The target is a C1q domain-containing protein from Pinctada.

Target sequence: MSRHSLVIGERNLGNIAFTAHVLRDRVIEKPNETIRFDEIALNNGLGYDFKTGVFTCPLSGEYFFAVSINTDKMRQIVTELVVNDHVMMRVHPASRRLKSNQCSPGIITNLQIGEQVFVRTPIDQSDVKLYGTRKSTFMGFRIK

Starting binder sequence: SRRRRELIERYLRRLERVYARIERQAAESPGSEALREFLRHLEEFMDNLDDMVADNDVEVEERPDGSIALIRLR

Predicted structure:
Amino acid sequence: MSRHSLVIGERNLGNIAFTAHVLRDRVIEKPNETIRFDEIALNNGLGYDFKTGVFTCPLSGEYFFAVSINTDKMRQIVTELVVNDHVMMRVHPASRRLKSNQCSPGIITNLQIGEQVFVRTPIDQSDVKLYGTRKSTFMGFRIK
Amino acid sequence: SRRRRELIERYLRRLERVYARIERQAAESPGSEALREFLRHLEEFMDNLDDMVADNDVEVEERPDGSIALIRLR
């Protein structure tokens, strides 16, 4: 019987958007690691998984994504926003922004169901420190 | 760089439409603090993007799938 899956699908997919933060200061020891934004402020449509840090597209469409990363200002850590296997945006460290602005440029991209979007640490840097308490954020919204 | 400016303007127009749509959804759901937090983040992003463009701090990159990325240079 698929009655419960239909109702869940409509309720879960009515307004697809998420905002997630890094809860506590964390060091990501290995390079090329997906960043887990583990404090969920919004997860309509349930596309974002805080355990993996991956947004999996639940409904085809046009999406907006933005990333803000707060990290060790003594290092030049450039994280990457990735769609499937393609780097779509590099998120430059806050130290290259002399203003108090912590937001980086976002992207608008088309997604099909099942496509994955995530933020990862550089392939050649280990022990990347991320500051928590909503200083590092990953967000997305389905435009249509 | 007229092409660069055109890409940035196209990107900003899309962001304004995103903002308007989320704002309408937030007005229809007045108890949703998460939508209002999302609006605040997006508004700050758009405000800072204008400054970054004006200061020549950003570069544009059009991807093969038609998406546009703006990369901070400074």

All structures here are computed, so every effect on binding is a prediction rather than a measurement.

The first candidate carries the binder mutations I22->T, S67->A and L70->R, and predicted affinity falls. In the starting binder, I22 rests against target F141, S67 against target T109, and L70 just reaches target P105. The mutant cannot be placed reliably, so its contacts are unknown, though a smaller, more polar side chain beside F141 is a plausible cost. The starting sequence remains the working design.

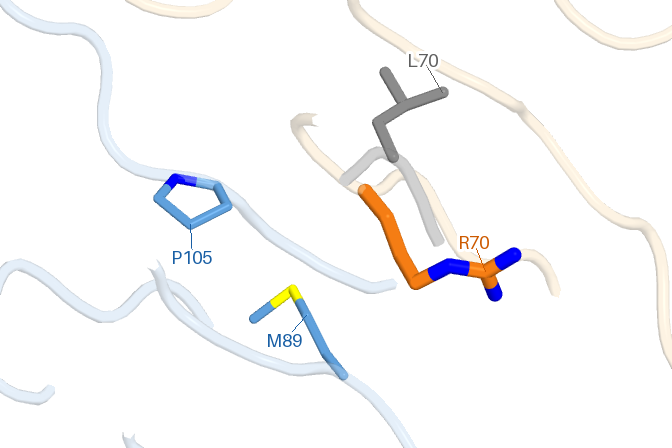
Binder mutation L70->R near target M89 and P105, with the old side chain in gray, the new one in orange and target residues in blue. Only one of the repeated predictions is pictured each time, with dashes for its possible hydrogen bonds; the description keeps to bonds found in a majority of the models.

With R21->H, Q25->P and F45->K, predicted affinity also falls. Binder R21 and Q25 originally hydrogen-bond to the target's I143 backbone and N15, respectively, while binder F45 lies against target F64 and C103 through P105. No dependable binding arrangement emerges. Lysine would bring charge to a largely nonpolar patch, and proline could distort the first helix.

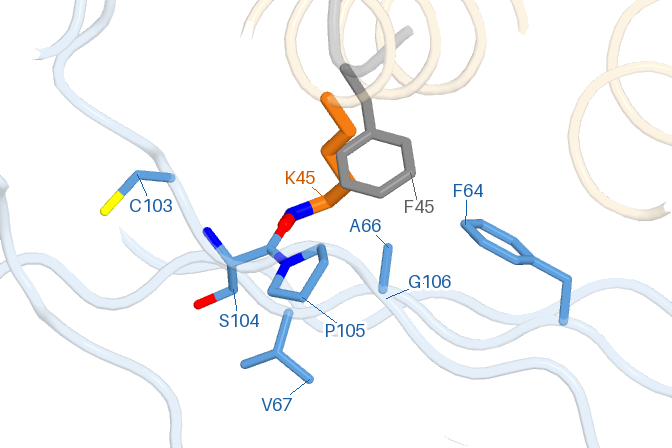
Binder F45->K among target F64, A66 and C103 through G106.

Next come L35->W, F45->L and I68->L, and predicted affinity rises sharply. Binder L35 only grazes target L42, whereas the broad ring of W35 covers target A17, L42 and F141. Binder L45 keeps contact with target F64 and C103, and L68, in the second strand, forms a backbone hydrogen bond with target I108. Extra nonpolar burial and strand pairing probably help, though no mutation is tested alone. This becomes the working design.

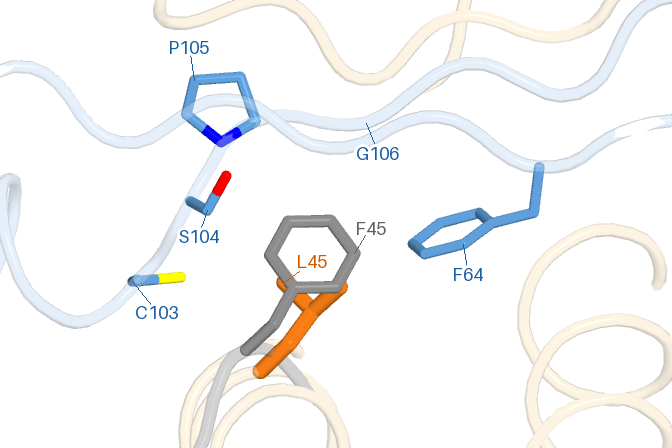
Binder F45->L beside target F64 and C103 through G106.

Combining E37->K, E44->R and L45->K makes predicted affinity fall steeply. In the working design's second helix, E37 hydrogen-bonds to target H21, E44 meets target Q102, and L45 sits against target F64 and C103. The mutant complex is too uncertain to interpret, but lysine again replaces a hydrophobic side chain where a charge would be costly to bury.

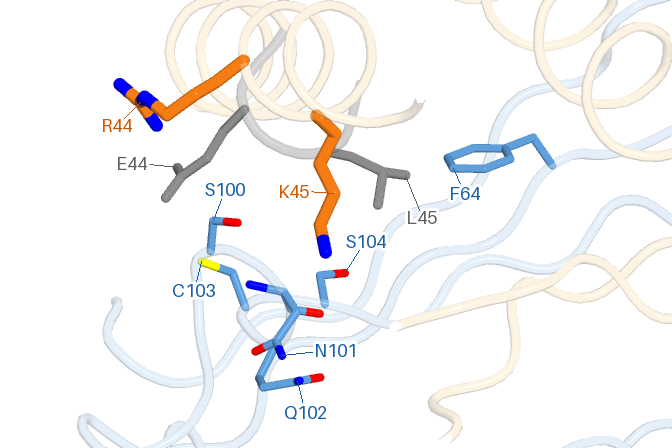
Binder L45->K and E44->R with target F64 and S100 through S104.

The mutations L42->V, L68->A and L70->I leave predicted affinity essentially unchanged. Binder V42 still touches target F64, and A68 keeps the bond to target I108, as suits an interaction made by the backbone. Binder position 70 trades its backbone bond with target G106 for contact with target P105. These nonpolar replacements are tolerated together but are not carried forward.

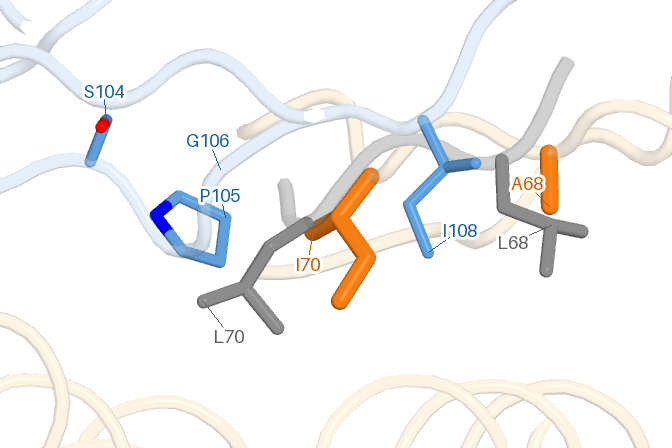
Binder L70->I and L68->A alongside target P105, G106 and I108.

For V18->E, R21->W and N48->M, the result is a large fall in predicted affinity. Binder V18 normally nestles among target F64, F141 and I143, R21 hydrogen-bonds to target N15 and the I143 backbone, and N48 skims target C103. Without a trustworthy model of the mutant, we can only infer that glutamate suits the oily site poorly and that tryptophan cannot reproduce arginine's bonds.

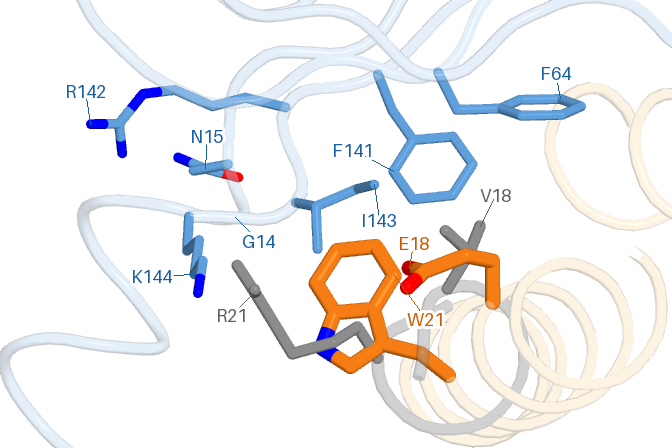
Binder R21->W and V18->E near target N15, F64, F141 and I143.

The pair L45->P and R74->Q lowers predicted affinity. Binder P45 retains target C103 but loses target F64, and the binder shifts on the surface. Position 74 has no consistent partner before or after. Proline is the likelier cause, since it lacks the backbone NH that a helix needs for regular hydrogen bonding.

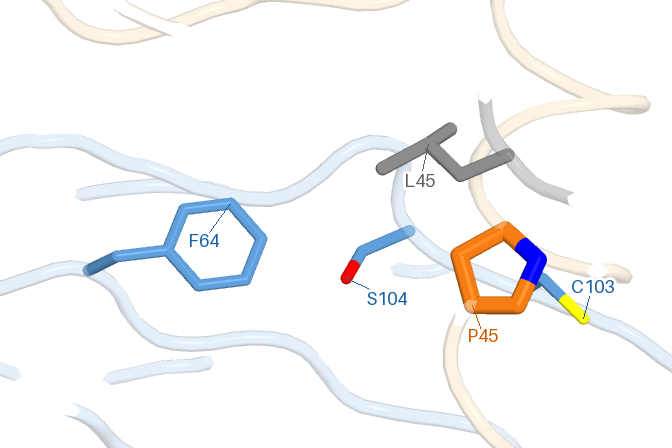
Binder L45->P facing target F64, C103 and S104.

When R14->W, E37->F and E44->D are made together, predicted affinity falls a long way. The replaced binder residues supply a salt bridge from R14 to target E62, a hydrogen bond from E37 to target H21, and contact between E44 and target Q102. Where the mutant sits is unclear, but its aromatic rings are poor chemical substitutes for those charged groups.

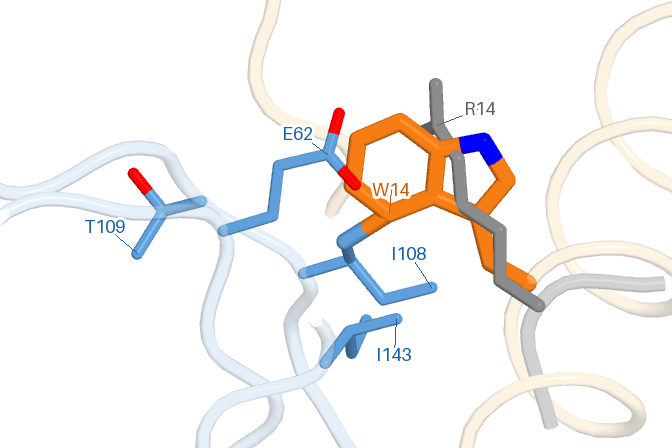
Binder R14->W with target E62, I108, T109 and I143.

A candidate with E44->D, L45->A and M52->I shows a fall in predicted affinity. Binder D44 loses target Q102, A45 loses target F64, and I52 only brushes target C103, against which methionine had rested. New hydrogen bonds appear elsewhere, but they apparently cannot make up for the second helix's shorter reach.

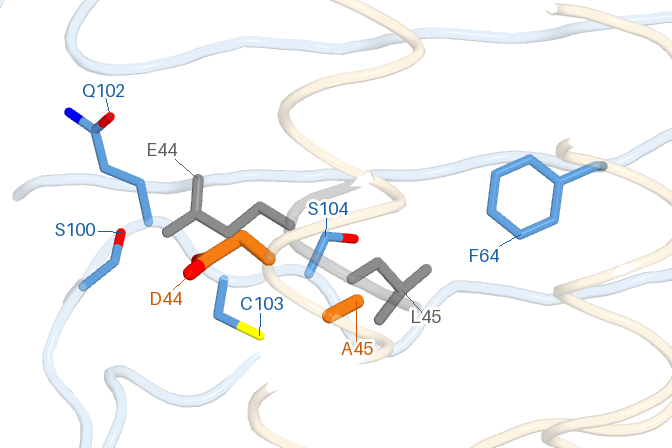
Binder L45->A and E44->D near target F64, Q102 and C103.

After L15->R, R63->I and L68->I, predicted affinity drops sharply. Binder L15 lies against target F64, but R15 gives up that contact. Binder I63 stays on target M88 while losing arginine's hydrogen bond to the target's V87 backbone, and I68 preserves the strand pairing. The whole binder moves, perhaps because a charge fits badly beside F64.

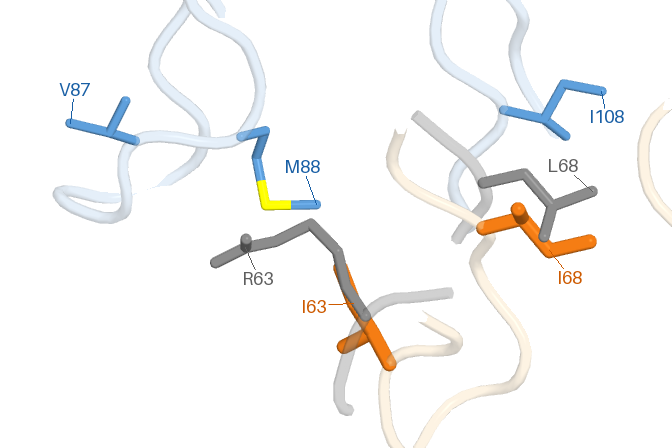
Binder R63->I and L68->I beside target V87, M88 and I108.

With Y11->F, R17->E and S67->T, predicted affinity rises. Binder F11 adds target G106 to its contact with target I108. Binder T67 gains a hydrogen bond to target T109 and reaches target M88, plausibly through threonine's extra methyl group. At binder position 17, glutamate gives up a salt bridge with target E62 but also removes a positive charge near target K144, so its net effect is unclear. All three enter the working design.

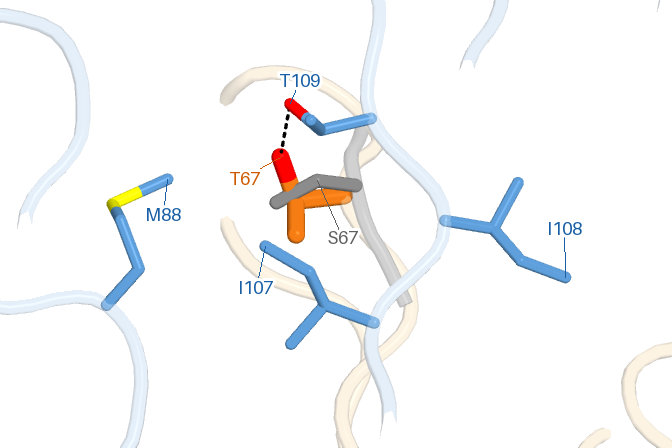
Binder S67->T with target M88 and I107 through T109.

Adding V18->A and A69->L raises predicted affinity again. Binder A18 keeps target F141 and I143 but leaves target F64, which binder F11 now reaches. Binder L69 meets target I107 as alanine did, with more nonpolar surface to offer. The gain may reflect repacking around the first helix, better cover of I107, or both. The working design takes both mutations.

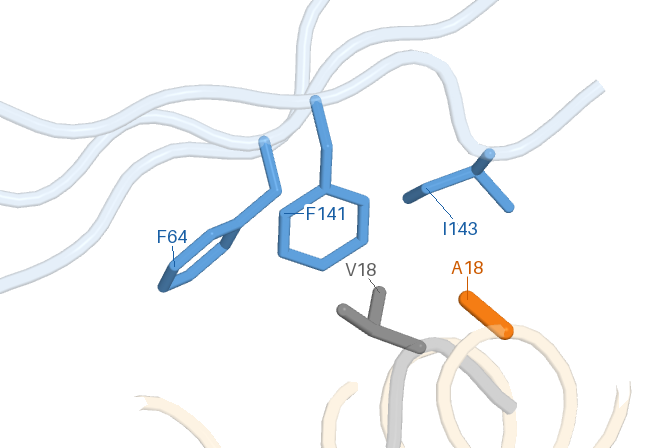
Binder V18->A among target F64, F141 and I143.

Under R14->L, L15->V and I22->R, predicted affinity falls. Binder L14 touches target I108 but cannot keep the salt bridge to target E62, while V15 still meets target F64. Binder R22 stays on target F141 and adds hydrogen bonds to the backbone of target I16 and R142. Those bonds seem insufficient to offset losing the salt bridge and the bond from binder R21 to target N15.

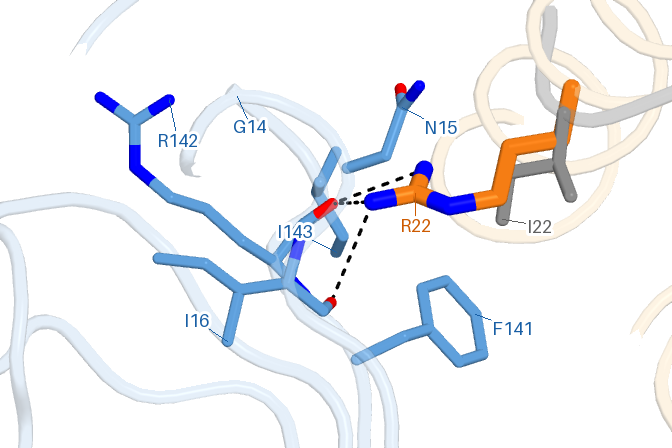
Binder I22->R near target I16, F141 and R142.

The set W35->G, L45->S and D55->Q brings a steep fall in predicted affinity. Binder W35 spans target N15, A17, L42 and N44, and L45 touches target F64; neither replacement holds any lasting contact. Binder position 55 has no regular partner in either form. Stripping two hydrophobic anchors from one helix is the likely explanation.

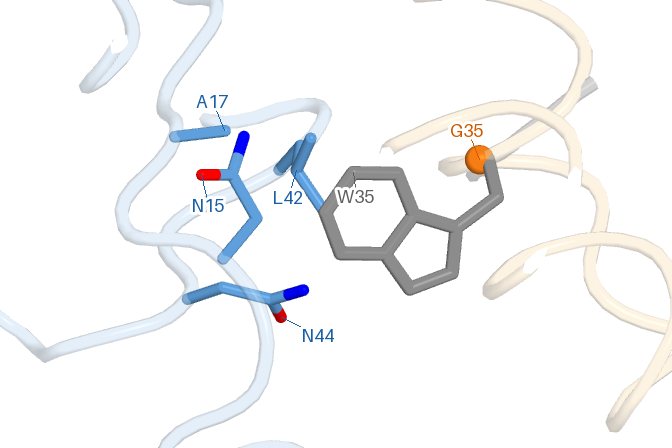
Binder W35->G opposite target N15, A17, L42 and N44.

The next candidate restores two starting residues through T67->S and L69->A, and predicted affinity falls. Binder S67 keeps the hydrogen bond to target T109 but loses target M88 and I107, while A69 still touches I107. Because the bond survives, the comparison suggests that nonpolar bulk along this strand matters in itself.

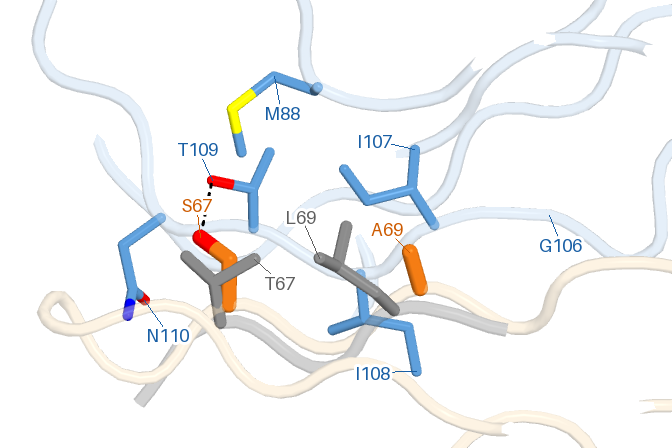
Binder T67->S and L69->A alongside target M88, I107 and T109.

Introducing D55->N, L68->K and L70->I sends predicted affinity far lower. The backbone bonds to target I108 and G106 pass from binder residues 68 and 70 to 69 and 71, so the strand slips by one residue. Binder K68 now lies against target M88 and T109, I70 meets target M88, M89 and I107, and T67 loses its hold on target T109. Binder N55 stays out of contact. The slip probably puts less suitable side chains against the target.

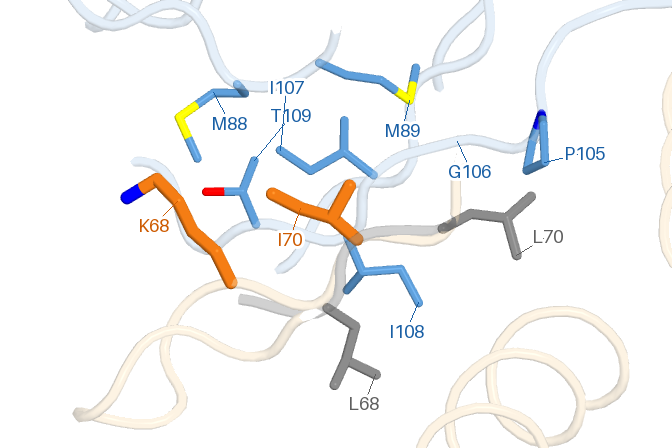
Binder L70->I and L68->K with target M88, M89 and P105 through T109.

For Q25->I, L45->F and R72->P, predicted affinity rises. Binder L45 touches only target F64, whereas F45 also reaches target A66, S104 and G106, suggesting that a ring fills this site more fully. Binder I25 stays against target N15 without glutamine's hydrogen bond, and position 72 moves from target L98 to target P105. The earlier gain with F45->L may therefore have come from its companion mutations. This candidate becomes the working design.

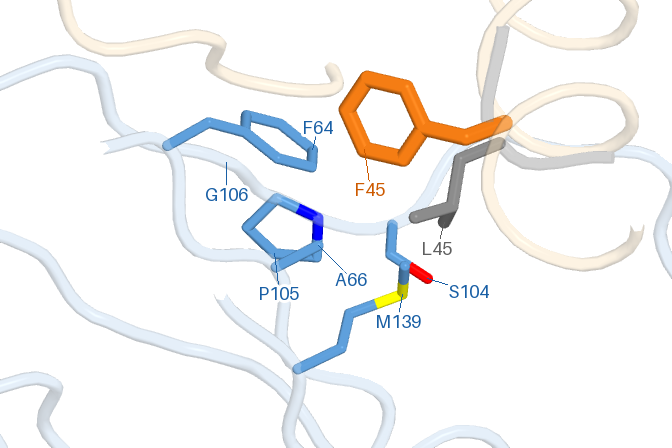
Binder L45->F among target F64, A66, S104 and G106.

Making R14->G, N48->G and L70->F causes predicted affinity to fall. Binder G14 forfeits the salt bridge with target E62. Binder G48 exchanges asparagine's contacts with target Q102 and C103 for a backbone bond to target N101, while F70 keeps the backbone bond to target G106. The glycines are the likelier culprits, as they remove side chains and tend to destabilize helices.

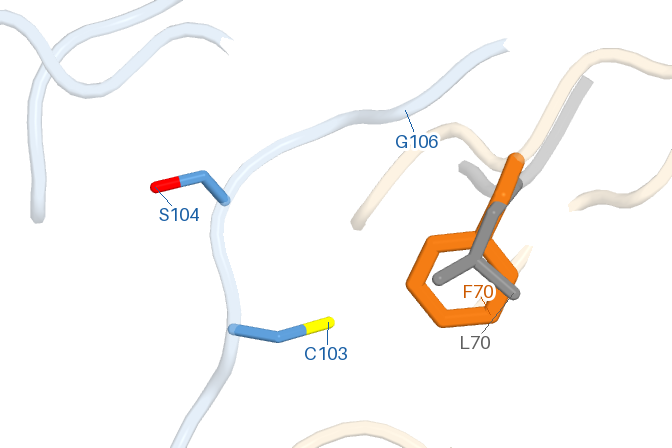
Binder L70->F near target C103, S104 and G106.

With R21->T, W35->Y and F38->N, predicted affinity falls. Binder T21 loses arginine's hydrogen bonds to target N15 and the backbone of target R142 and I143. Binder Y35 hydrogen-bonds to target N44 but no longer covers target A17 and L42. Binder F38 spreads across target F18, L42 and M139 through F141, of which N38 retains only L42. Any of these losses could contribute, and the working design stands.

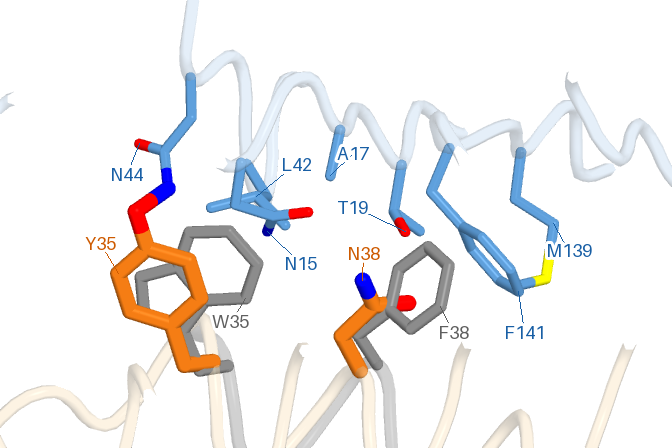
Binder F38->N and W35->Y with target A17, L42, N44, M139 and F141.

The best design overall is the one completed by Q25->I, L45->F and R72->P, with predicted affinity far above that of the start. Its net mutations are Y11->F, R17->E, V18->A, Q25->I, L35->W, S67->T, I68->L, A69->L and R72->P, with position 45 back at phenylalanine.

Final binder sequence: SRRRRELIERFLRRLEEAYARIERIAAESPGSEAWREFLRHLEEFMDNLDDMVADNDVEVEERPDGTLLLIPLR

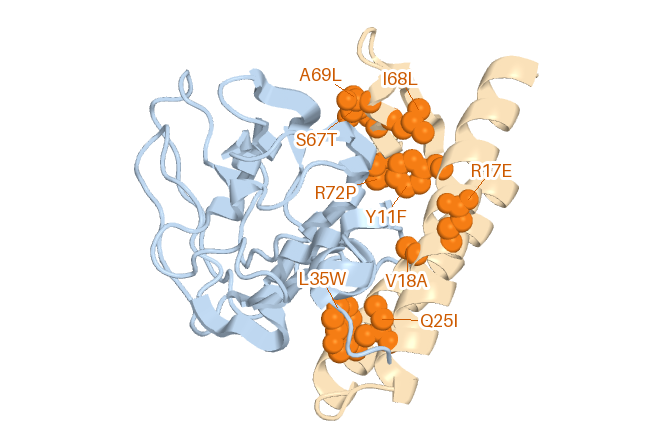
The whole final complex, with the target in pale blue, the binder in pale orange and side chains that differ from the start as orange spheres.

Against this target, the predictions favor a broad hydrophobic face on two helices, although mutations made in groups leave each residue's share uncertain. Binder F11, L15 and F45 gather around target F64, A18 and I22 cover target F141, and the large aromatics W35 and F38 spread over target L42 and its neighbors. Position 45 suits a bulky nonpolar side chain, phenylalanine or leucine, while position 18 can be small. Around this face, the favored polar contacts join binder R14 to target E62, binder R21 to target N15 and the R142 and I143 backbone, and binder E37 to target H21.

The predictions also favor a strand paired through binder positions 68 and 70 with target I108 and G106, supported by threonine at 67 and leucine at 69. They argue against charge at binder positions 15, 18, 45 and 68, proline or small residues at 45, shrinking the aromatics at 35 and 38, and giving up the arginines at 14 and 21.